Designing a minibinder against YkgD

A tryptophan on a β-strand marks the binding site on YkgD, a transcriptional regulator from Enterobacteriaceae. The site also takes in neighbouring hydrophobic strands, a leucine-rich N-terminal helix and a short helix bearing two aromatic rings.

Target sequence, possibly one domain of the protein: MDALSRLLMLNAPQGTIDKNCVLGSDWQLPHGAGELSVIRWHALTQGAAKLEMPTGEIFTLRPGNVVLLPQNSAHRLSHVDNESTCIVCGTLRLQHSARYFLTSLPETLFFSTG

Starting binder, 78 residues long: MRAVYFNIPRSKKGIFIFVARPELEKKGNGEYAVTIDISIIYAESEEELKEYEKLIDEAIEEIKKKYGNNFEIIFVER

A model of the two together, with the target as the first chain:
Amino acid sequence: MDALSRLLMLNAPQGTIDKNCVLGSDWQLPHGAGELSVIRWHALTQGAAKLEMPTGEIFTLRPGNVVLLPQNSAHRLSHVDNESTCIVCGTLRLQHSARYFLTSLPETLFFSTG
Amino acid sequence: MRAVYFNIPRSKKGIFIFVARPELEKKGNGEYAVTIDISIIYAESEEELKEYEKLIDEAIEEIKKKYGNNFEIIFVER
């Protein structure tokens, strides 16, 4: 087992997959702010999506991209042109005490997996 | 894997180590398995912090050997 995997096993939080979404064109999915002990995430597997933060920042998600919202902030996902979109969404629930740490993380953590 | 986040902030509430490794795996039926590995490690002492930092250094060296320049390590704060 490599060192990164050993590190990740030390204190893994419990998480859930909320749903797989297959969306046509012309869609929007608003998300309200939620509980601070919860990290929200979205993984794009097909097509593309825009993620807009309340600050007006816009991120484009493409297949293989994953975004984490460590502060469970409000945001909006929406379509990009006419592409069919497949997004996997979920949460990672942490102990309540972690909320003080999570506020020190960026509003978004963006990953490209491949 | 293209990136992993390491964050080691110090705060009023202690010393935390945040590590994240999201992965997507395309299955044979065209669906995706999504794995999001996260660890939040609380270092209760400077000795524990040094032990965890040593493990992080080992992880970074192994990642560099395996992926070379196709990997980004992102530190938010130490």
């Amino acid at each position: 087992m490599d060192a990164l995997s050993r590190l990740l096993m030390l204190n893994a939080p419990q998480g859930t997959i909320d749903k797989n979404c297959v969306l046509g064109s012309d869609w929007q999915l608003p998300h309200g702010a939620g509980e601070l002990s919860v990290i929200r995430w979205h993984a794009l597997t097909q097509g593309a999506a825009k993620l807009e933060m309340p600050t007006g920042e816009i991120f484009t998600l493409r297949p293989g991209n994953v975004v984490l919202l460590p502060q469970n902030s409000a945001h909006r996902l929406s379509h990009v042109d006419n592409e069919s979109t497949c997004i996997v969404c979920g949460t990672l629930r942490l102990q309540h005490s972690a909320r003080y740490f999570l506020t020190s993380l960026p509003e978004t953590l963006f990953f490209s997996t491949g | 894997m293209r990136a992993v986040y390491f964050n080691i902030p110090r705060s009023k509430k202690g010393i935390f180590i945040f590590v994240a490794r999201p992965e997507l795996e395309k299955k044979g039926n065209g669906e995706y398995a999504v794995t999001i590995d996260i660890s939040i490690i609380y270092a209760e002492s400077e000795e524990e912090l040094k032990e965890y930092e040593k493990l992080i250094d080992e992880a970074i060296e192994e990642i560099k050997k395996k992926y070379g320049n196709n990997f980004e390590i992102i530190f938010v704060e130490r």

Every structure here is computed, and every outcome is deduced from those models rather than measured. Each mutant is built from and compared with the reference, the best design so far. All edits are in the binder.

1. What does I36->V, in strand 3, do to the starting design? It gives a large predicted gain and becomes the reference. Isoleucine rests against target W41, while valine, one carbon smaller, touches both W41 and L68. Binder M1 also picks up target V66 and F111, so the smaller side chain may let the sheets settle together better.

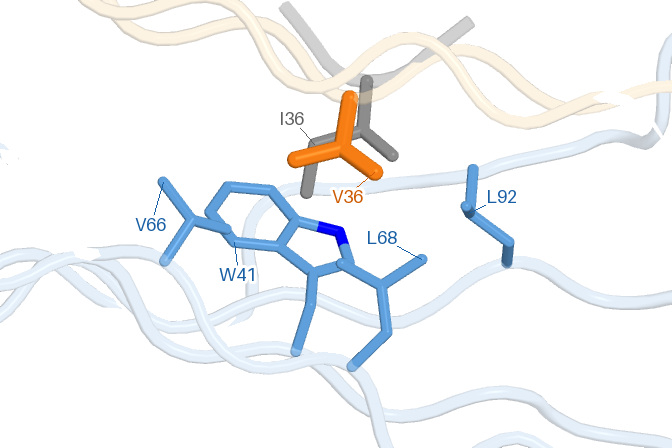
I36->V beside target W41 and L68, with the old side chain gray, the new one orange and target residues blue. Only one of the repeated predictions is pictured each time, with dashes for its possible hydrogen bonds; the text counts only contacts that most of the models share.

2. How does M1->E/F18->Y/Y32->F, spread over three strands, fare? It is predicted to bind far more weakly. In the reference, binder M1 covers target V66 and F111, binder F18 meets target I39, F101, L105 and L109, and binder Y32 touches target T45. The mutant cannot be placed reliably, so blaming the polar groups added at two hydrophobic patches is only a guess.

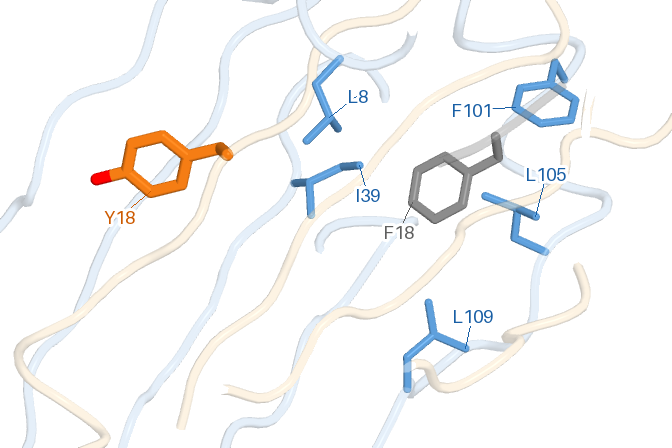
F18->Y, overlaid on the reference pose, among target I39, F101, L105 and L109.

3. What follows from I40->V in strand 3? The modelled interaction gets much weaker. Valine keeps the backbone hydrogen bond to target N11 and the packing with L94 and F101, but no longer reaches L102. Binder M1 and K13 also lose contacts, suggesting a shift in fit beyond the edited position.

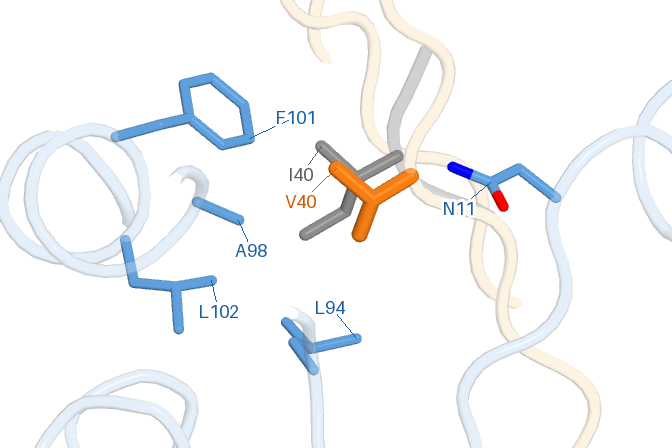
I40->V near target N11, L94, F101 and L102.

4. What about P9->K/L24->M/I38->A, in strands 1, 2 and 3? This mutant is predicted to bind more tightly and becomes the reference. Lysine keeps target F101 but drops S104. Methionine extends leucine's contact with target G64 to A43, T45 and V66. Alanine only grazes target P13, I39, L92 and L94, where isoleucine packs. The flexible methionine may outweigh the lighter packing elsewhere, but no edit can be credited alone.

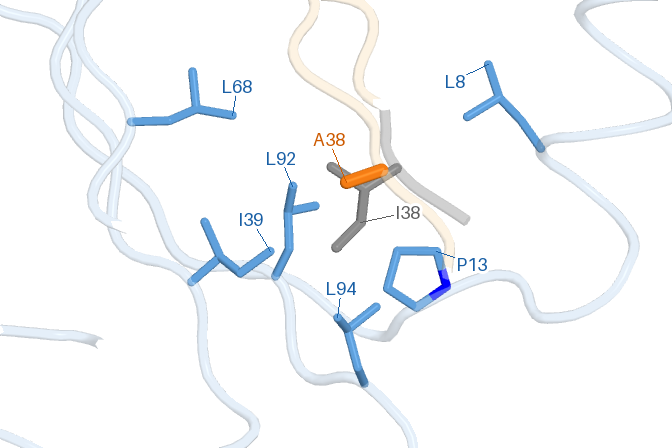
I38->A facing target P13, I39, L92 and L94.

5. Does S11->M in strand 1 matter? It is predicted to be neutral and is not kept. Serine has no steady partner, whereas methionine lies against target Y100 and F101. Methionine generally suits aromatic rings, yet the added contact brings no evident benefit.

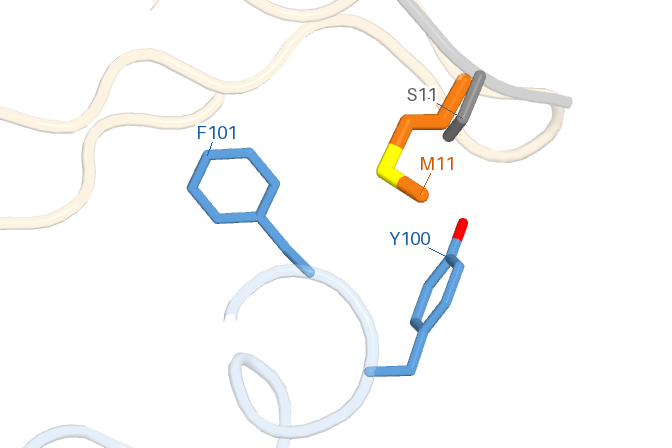
S11->M next to target Y100 and F101.

6. What does I40->V do in the present reference? This time the modelled interaction is essentially unchanged, and isoleucine stays. Valine gives up target L94, F101 and L102, keeps A98 and the N11 bond, and adds a backbone hydrogen bond to Q95. Binder R78 also bonds to target S104, perhaps compensating. An edit's effect evidently depends on the surrounding sequence.

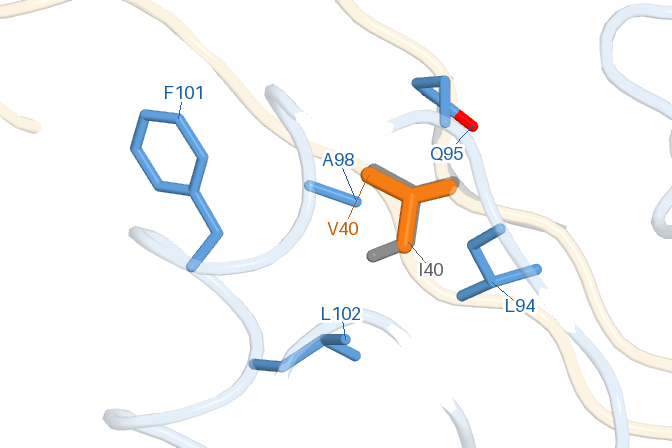
I40->V with target L94, Q95, A98, F101 and L102.

7. How does K13->Y/S39->H/I56->F, in a loop, strand 3 and the helix, compare? The predicted loss is large. Tyrosine keeps lysine's contact with target Y100. Histidine loses serine's packing with target L8 and its hydrogen bond to the N11 backbone, while phenylalanine only brushes target L7, which isoleucine contacts well. The rings at 39 and 56 may be too bulky beside the target's N-terminal helix.

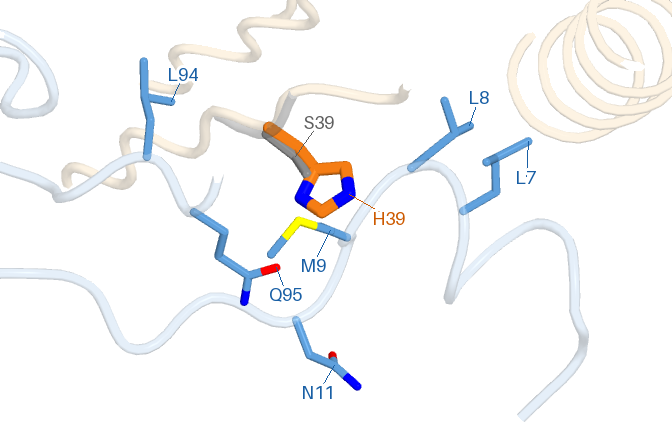
S39->H near target L7, L8, N11 and L94.

8. What comes of adding a hydroxyl in strand 2 with F16->Y? Predicted binding stays about the same, as does the reference. Both rings touch target F101, and tyrosine adds A98 and Y100. There seems to be room for the hydroxyl but little need for it.

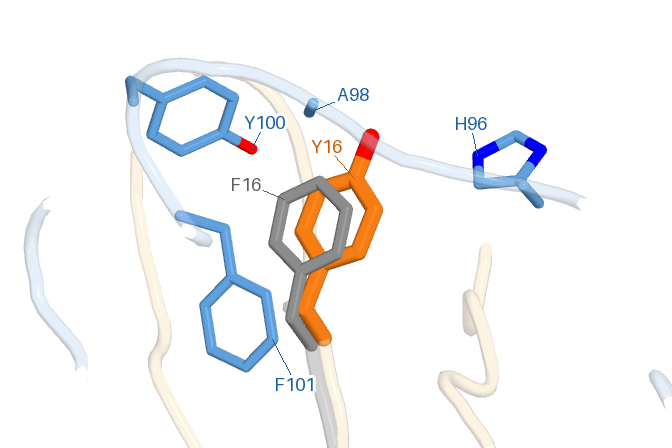
F16->Y beside target A98, Y100 and F101.

9. What is the effect of A38->P/E62->K/I74->Q, in strand 3, the helix and strand 4? It is predicted to be strongly deleterious. Proline contacts target L92 but lacks the amide hydrogen used in strand pairing. Lysine meets target D2 and forfeits glutamate's bond to the A3 backbone. Glutamine loses isoleucine's contact with target F111. Any of these could contribute.

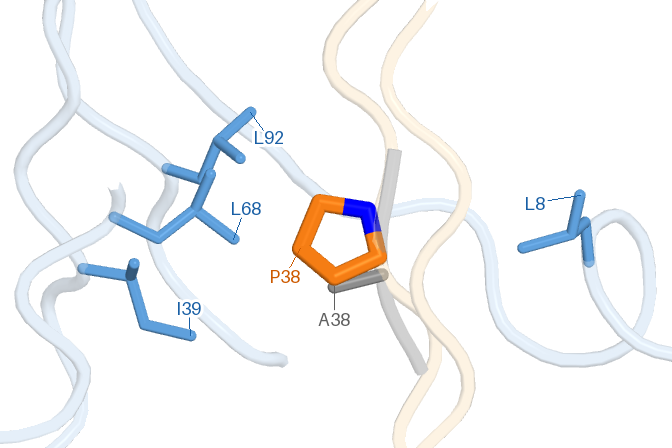
A38->P facing target L8, I39, L68 and L92.

10. Where does Y5->R in strand 1 leave the design? The modelled interaction gets weaker. Arginine still lies against target L109 and F111, so the contacts do not readily explain the loss. Plausibly, an aromatic ring suits this nonpolar patch better than a flexible, charged chain.

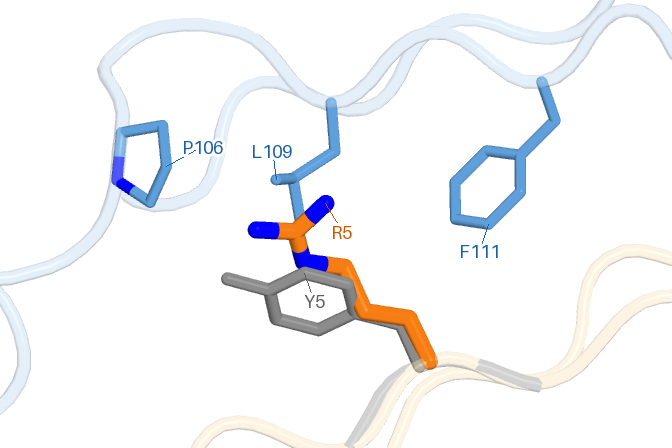
Y5->R against target P106, L109 and F111.

11. What happens with D37->E/I41->V/E58->K, in strand 3 and the helix? The set is predicted to be neutral and is left behind. Position 37 keeps target L8, and valine keeps target L10 while losing L7. Lysine replaces a salt bridge to target R6 with a like charge nearby, suggesting that the bridge is dispensable in this combination.

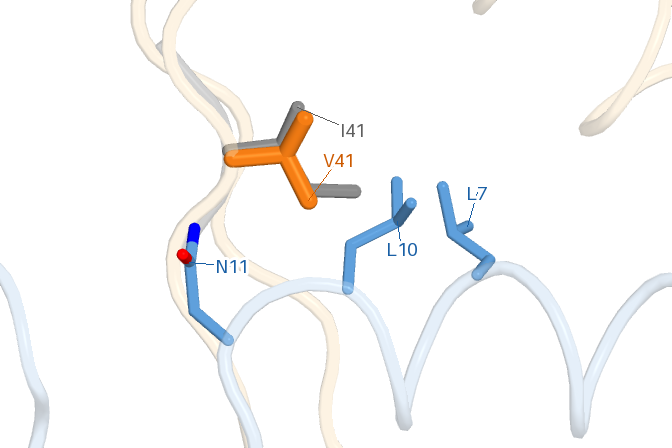
I41->V near target L7, L10 and N11.

12. How does Y32->N/V36->F/I74->P, in strands 3 and 4, turn out? Far weaker binding is predicted. Asparagine hydrogen-bonds to target T45 but loses tyrosine's reach to P63 and G64. Phenylalanine adds target L92 to W41 and L68, proline loses target F111, and binder M1 loses its packing. Crowding at 36 or a disturbed strand at 74 may be involved.

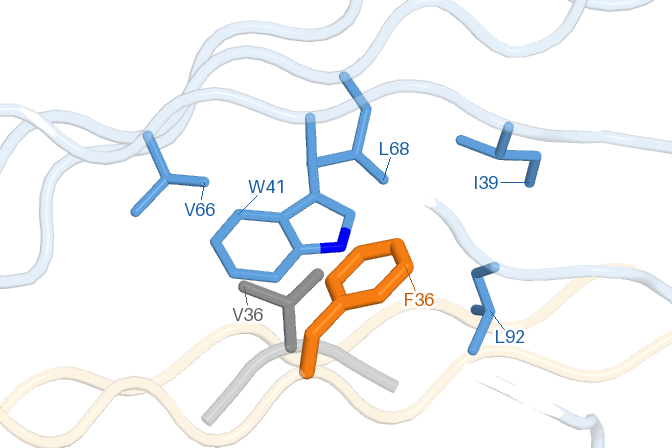
V36->F among target W41, L68 and L92.

13. And F6->L/P22->A/A59->R, in strands 1 and 2 and the helix? These bring a large predicted loss. Leucine drops phenylalanine's faint contacts with target L4 and L7, alanine retains target V66 and F111, and arginine keeps target A3 but loses L4. A long charged chain may fit poorly between the helices, though its effect is not isolated.

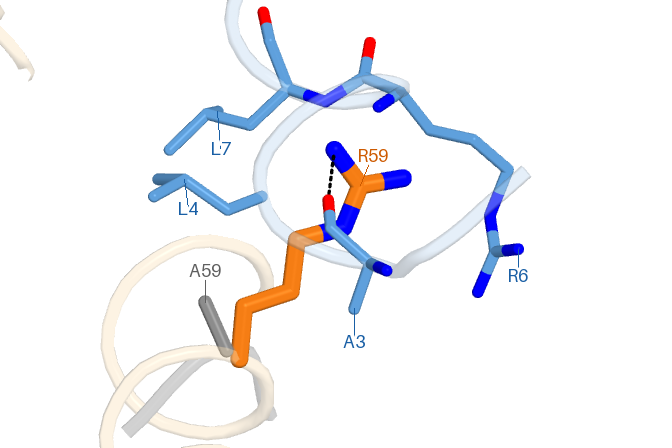
A59->R alongside target A3, L4, R6 and L7.

14. What if the strand 3 valine joins two helix edits, as I40->V/L55->F/E62->I? The modelled interaction becomes much weaker. Valine now loses the bond to target N11, along with F101 and L102. Phenylalanine loses target A3, and isoleucine trades glutamate's hydrogen bond to that residue's backbone for packing on target D2 and A3. Since valine alone is neutral in mutant 6, the helix edits or the combination probably account for the loss.

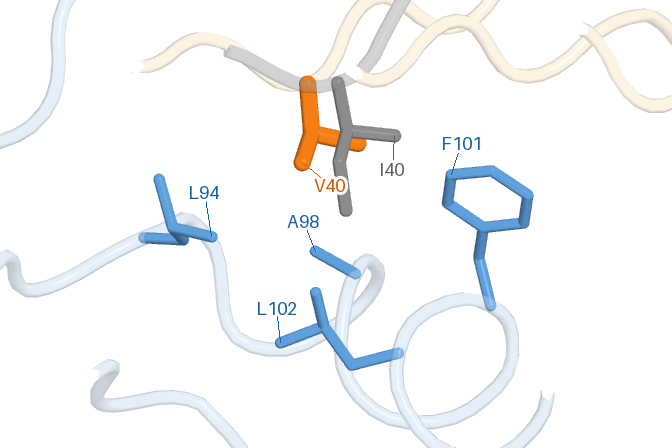
I40->V beside target L94, A98, F101 and L102.

15. How does the design respond to N7->G/P22->V/V34->I, across three strands? Predicted binding hardly moves, so the reference stands. Glycine loses target L105, while valine adds target L68 and isoleucine adds target V88 to the existing contacts. These small changes may offset one another, or each may matter little.

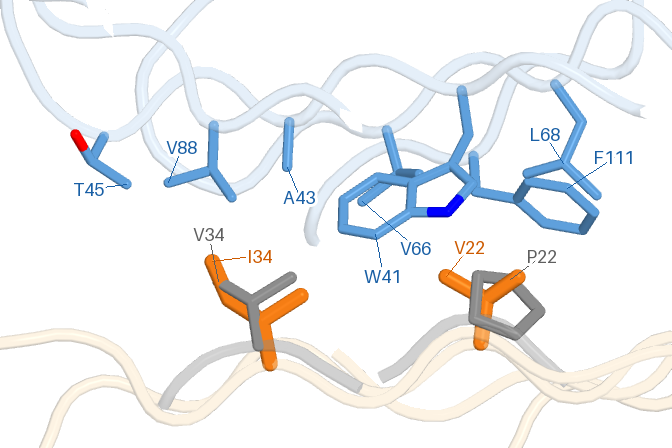
V34->I and P22->V with target W41, V66, L68, V88 and F111.

16. What does A20->V in strand 2 change? It is predicted to be neutral and is not carried forward. Valine turns a glancing contact with target L68 into proper packing. Meanwhile binder M24 loses target T45 and binder K13 loses target Y100, so the contacts may simply be redistributed.

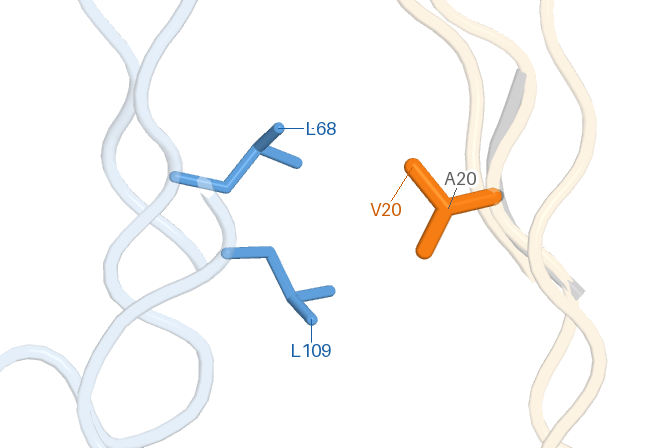
A20->V near target L68 and L109.

17. What results from Y5->M/N7->Q/F16->Y, in strands 1 and 2? The mutant is predicted to bind more weakly. Methionine keeps target L109 and F111, glutamine loosens the contact with target L105, and tyrosine keeps target F101. Binder A3 also loses target F111. As the edit at 16 is neutral alone, suspicion falls on strand 1.

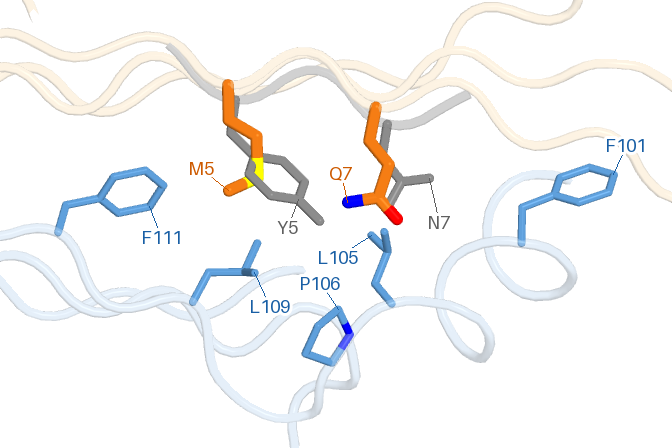
Y5->M and N7->Q against target L105, L109 and F111.

18. What does a charge in strand 3, A38->D, do? The edit is predicted to be strongly deleterious. Aspartate presses on target L92 in the hydrophobic pocket that alanine skims. Binder S39 loses its bond to target N11, and binder I40 loses target F101. The cost of burying a carboxylate is the likely cause.

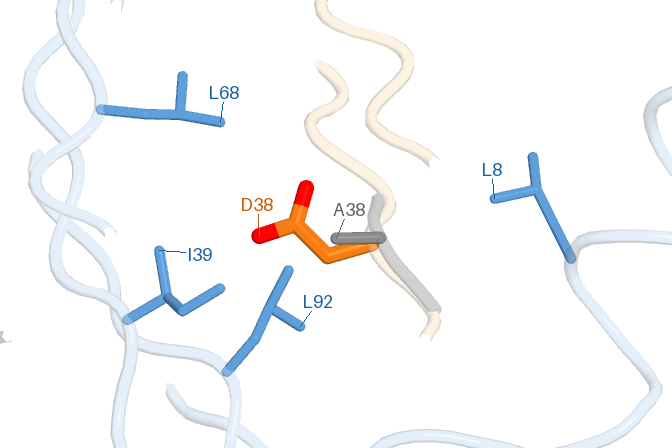
A38->D facing target L8, I39, L68 and L92.

19. How does A20->L/M24->L/I40->D, in strands 2 and 3, compare? The modelled interaction holds steady, and the reference is retained. Leucine at 20 packs against target L68, and leucine at 24 loses target T45. Aspartate gives up target A98, F101 and L102 but hydrogen-bonds to N11, S97 and the backbone of Q95, H96 and S97. These polar partners may explain why a charge is tolerated here, unlike at 38.

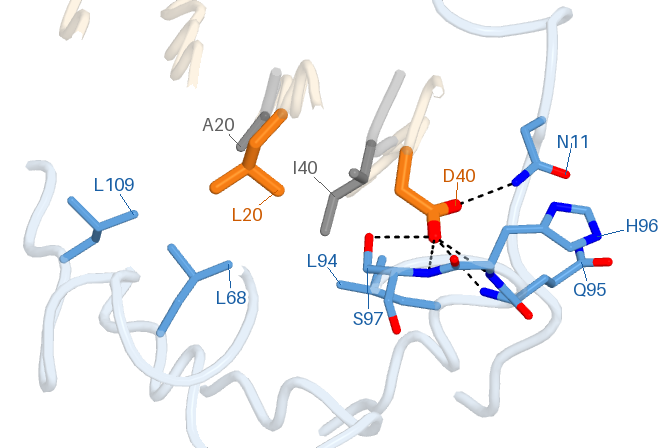
I40->D and A20->L with target N11, L68, Q95, H96 and S97.

The best design overall is mutant 4, which carries P9->K/L24->M/I36->V/I38->A. Its interface is confidently modelled, and it is predicted to bind far more tightly than the start.

Final sequence: MRAVYFNIKRSKKGIFIFVARPEMEKKGNGEYAVTVDASIIYAESEEELKEYEKLIDEAIEEIKKKYGNNFEIIFVER

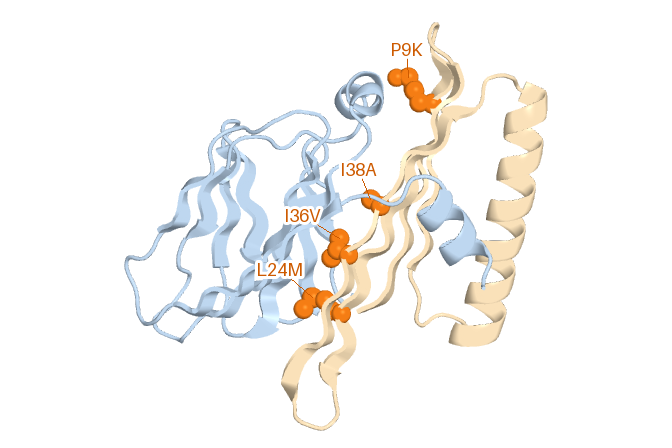
The final complex, with the target pale blue, the binder pale orange and side chains that differ from the start as orange spheres.

Against this target, the predictions favor a hydrophobic binder sheet with compact side chains at its centre. Valine at 36, against target W41 and L68, has the clearest support. Alanine at 38 and methionine at 24 are favored only as part of a set with lysine at 9. Around them, the models support keeping binder Y5 and, less directly, nonpolar M1, F18 and I74, a small hydrogen-bonding S39, and the helix face of L55, I56, A59 and E62. Position 40 depends on context, with isoleucine the safer choice and aspartate tolerated where it finds hydrogen bonds.

The predictions disfavor aspartate at 38 and arginine at 5. On the weaker evidence of combined edits, they also argue against new prolines in the strands and bulky side chains at 36, 39, 56 or 59. Extra contacts alone, as at 11, 16 and 20, bring no predicted gain.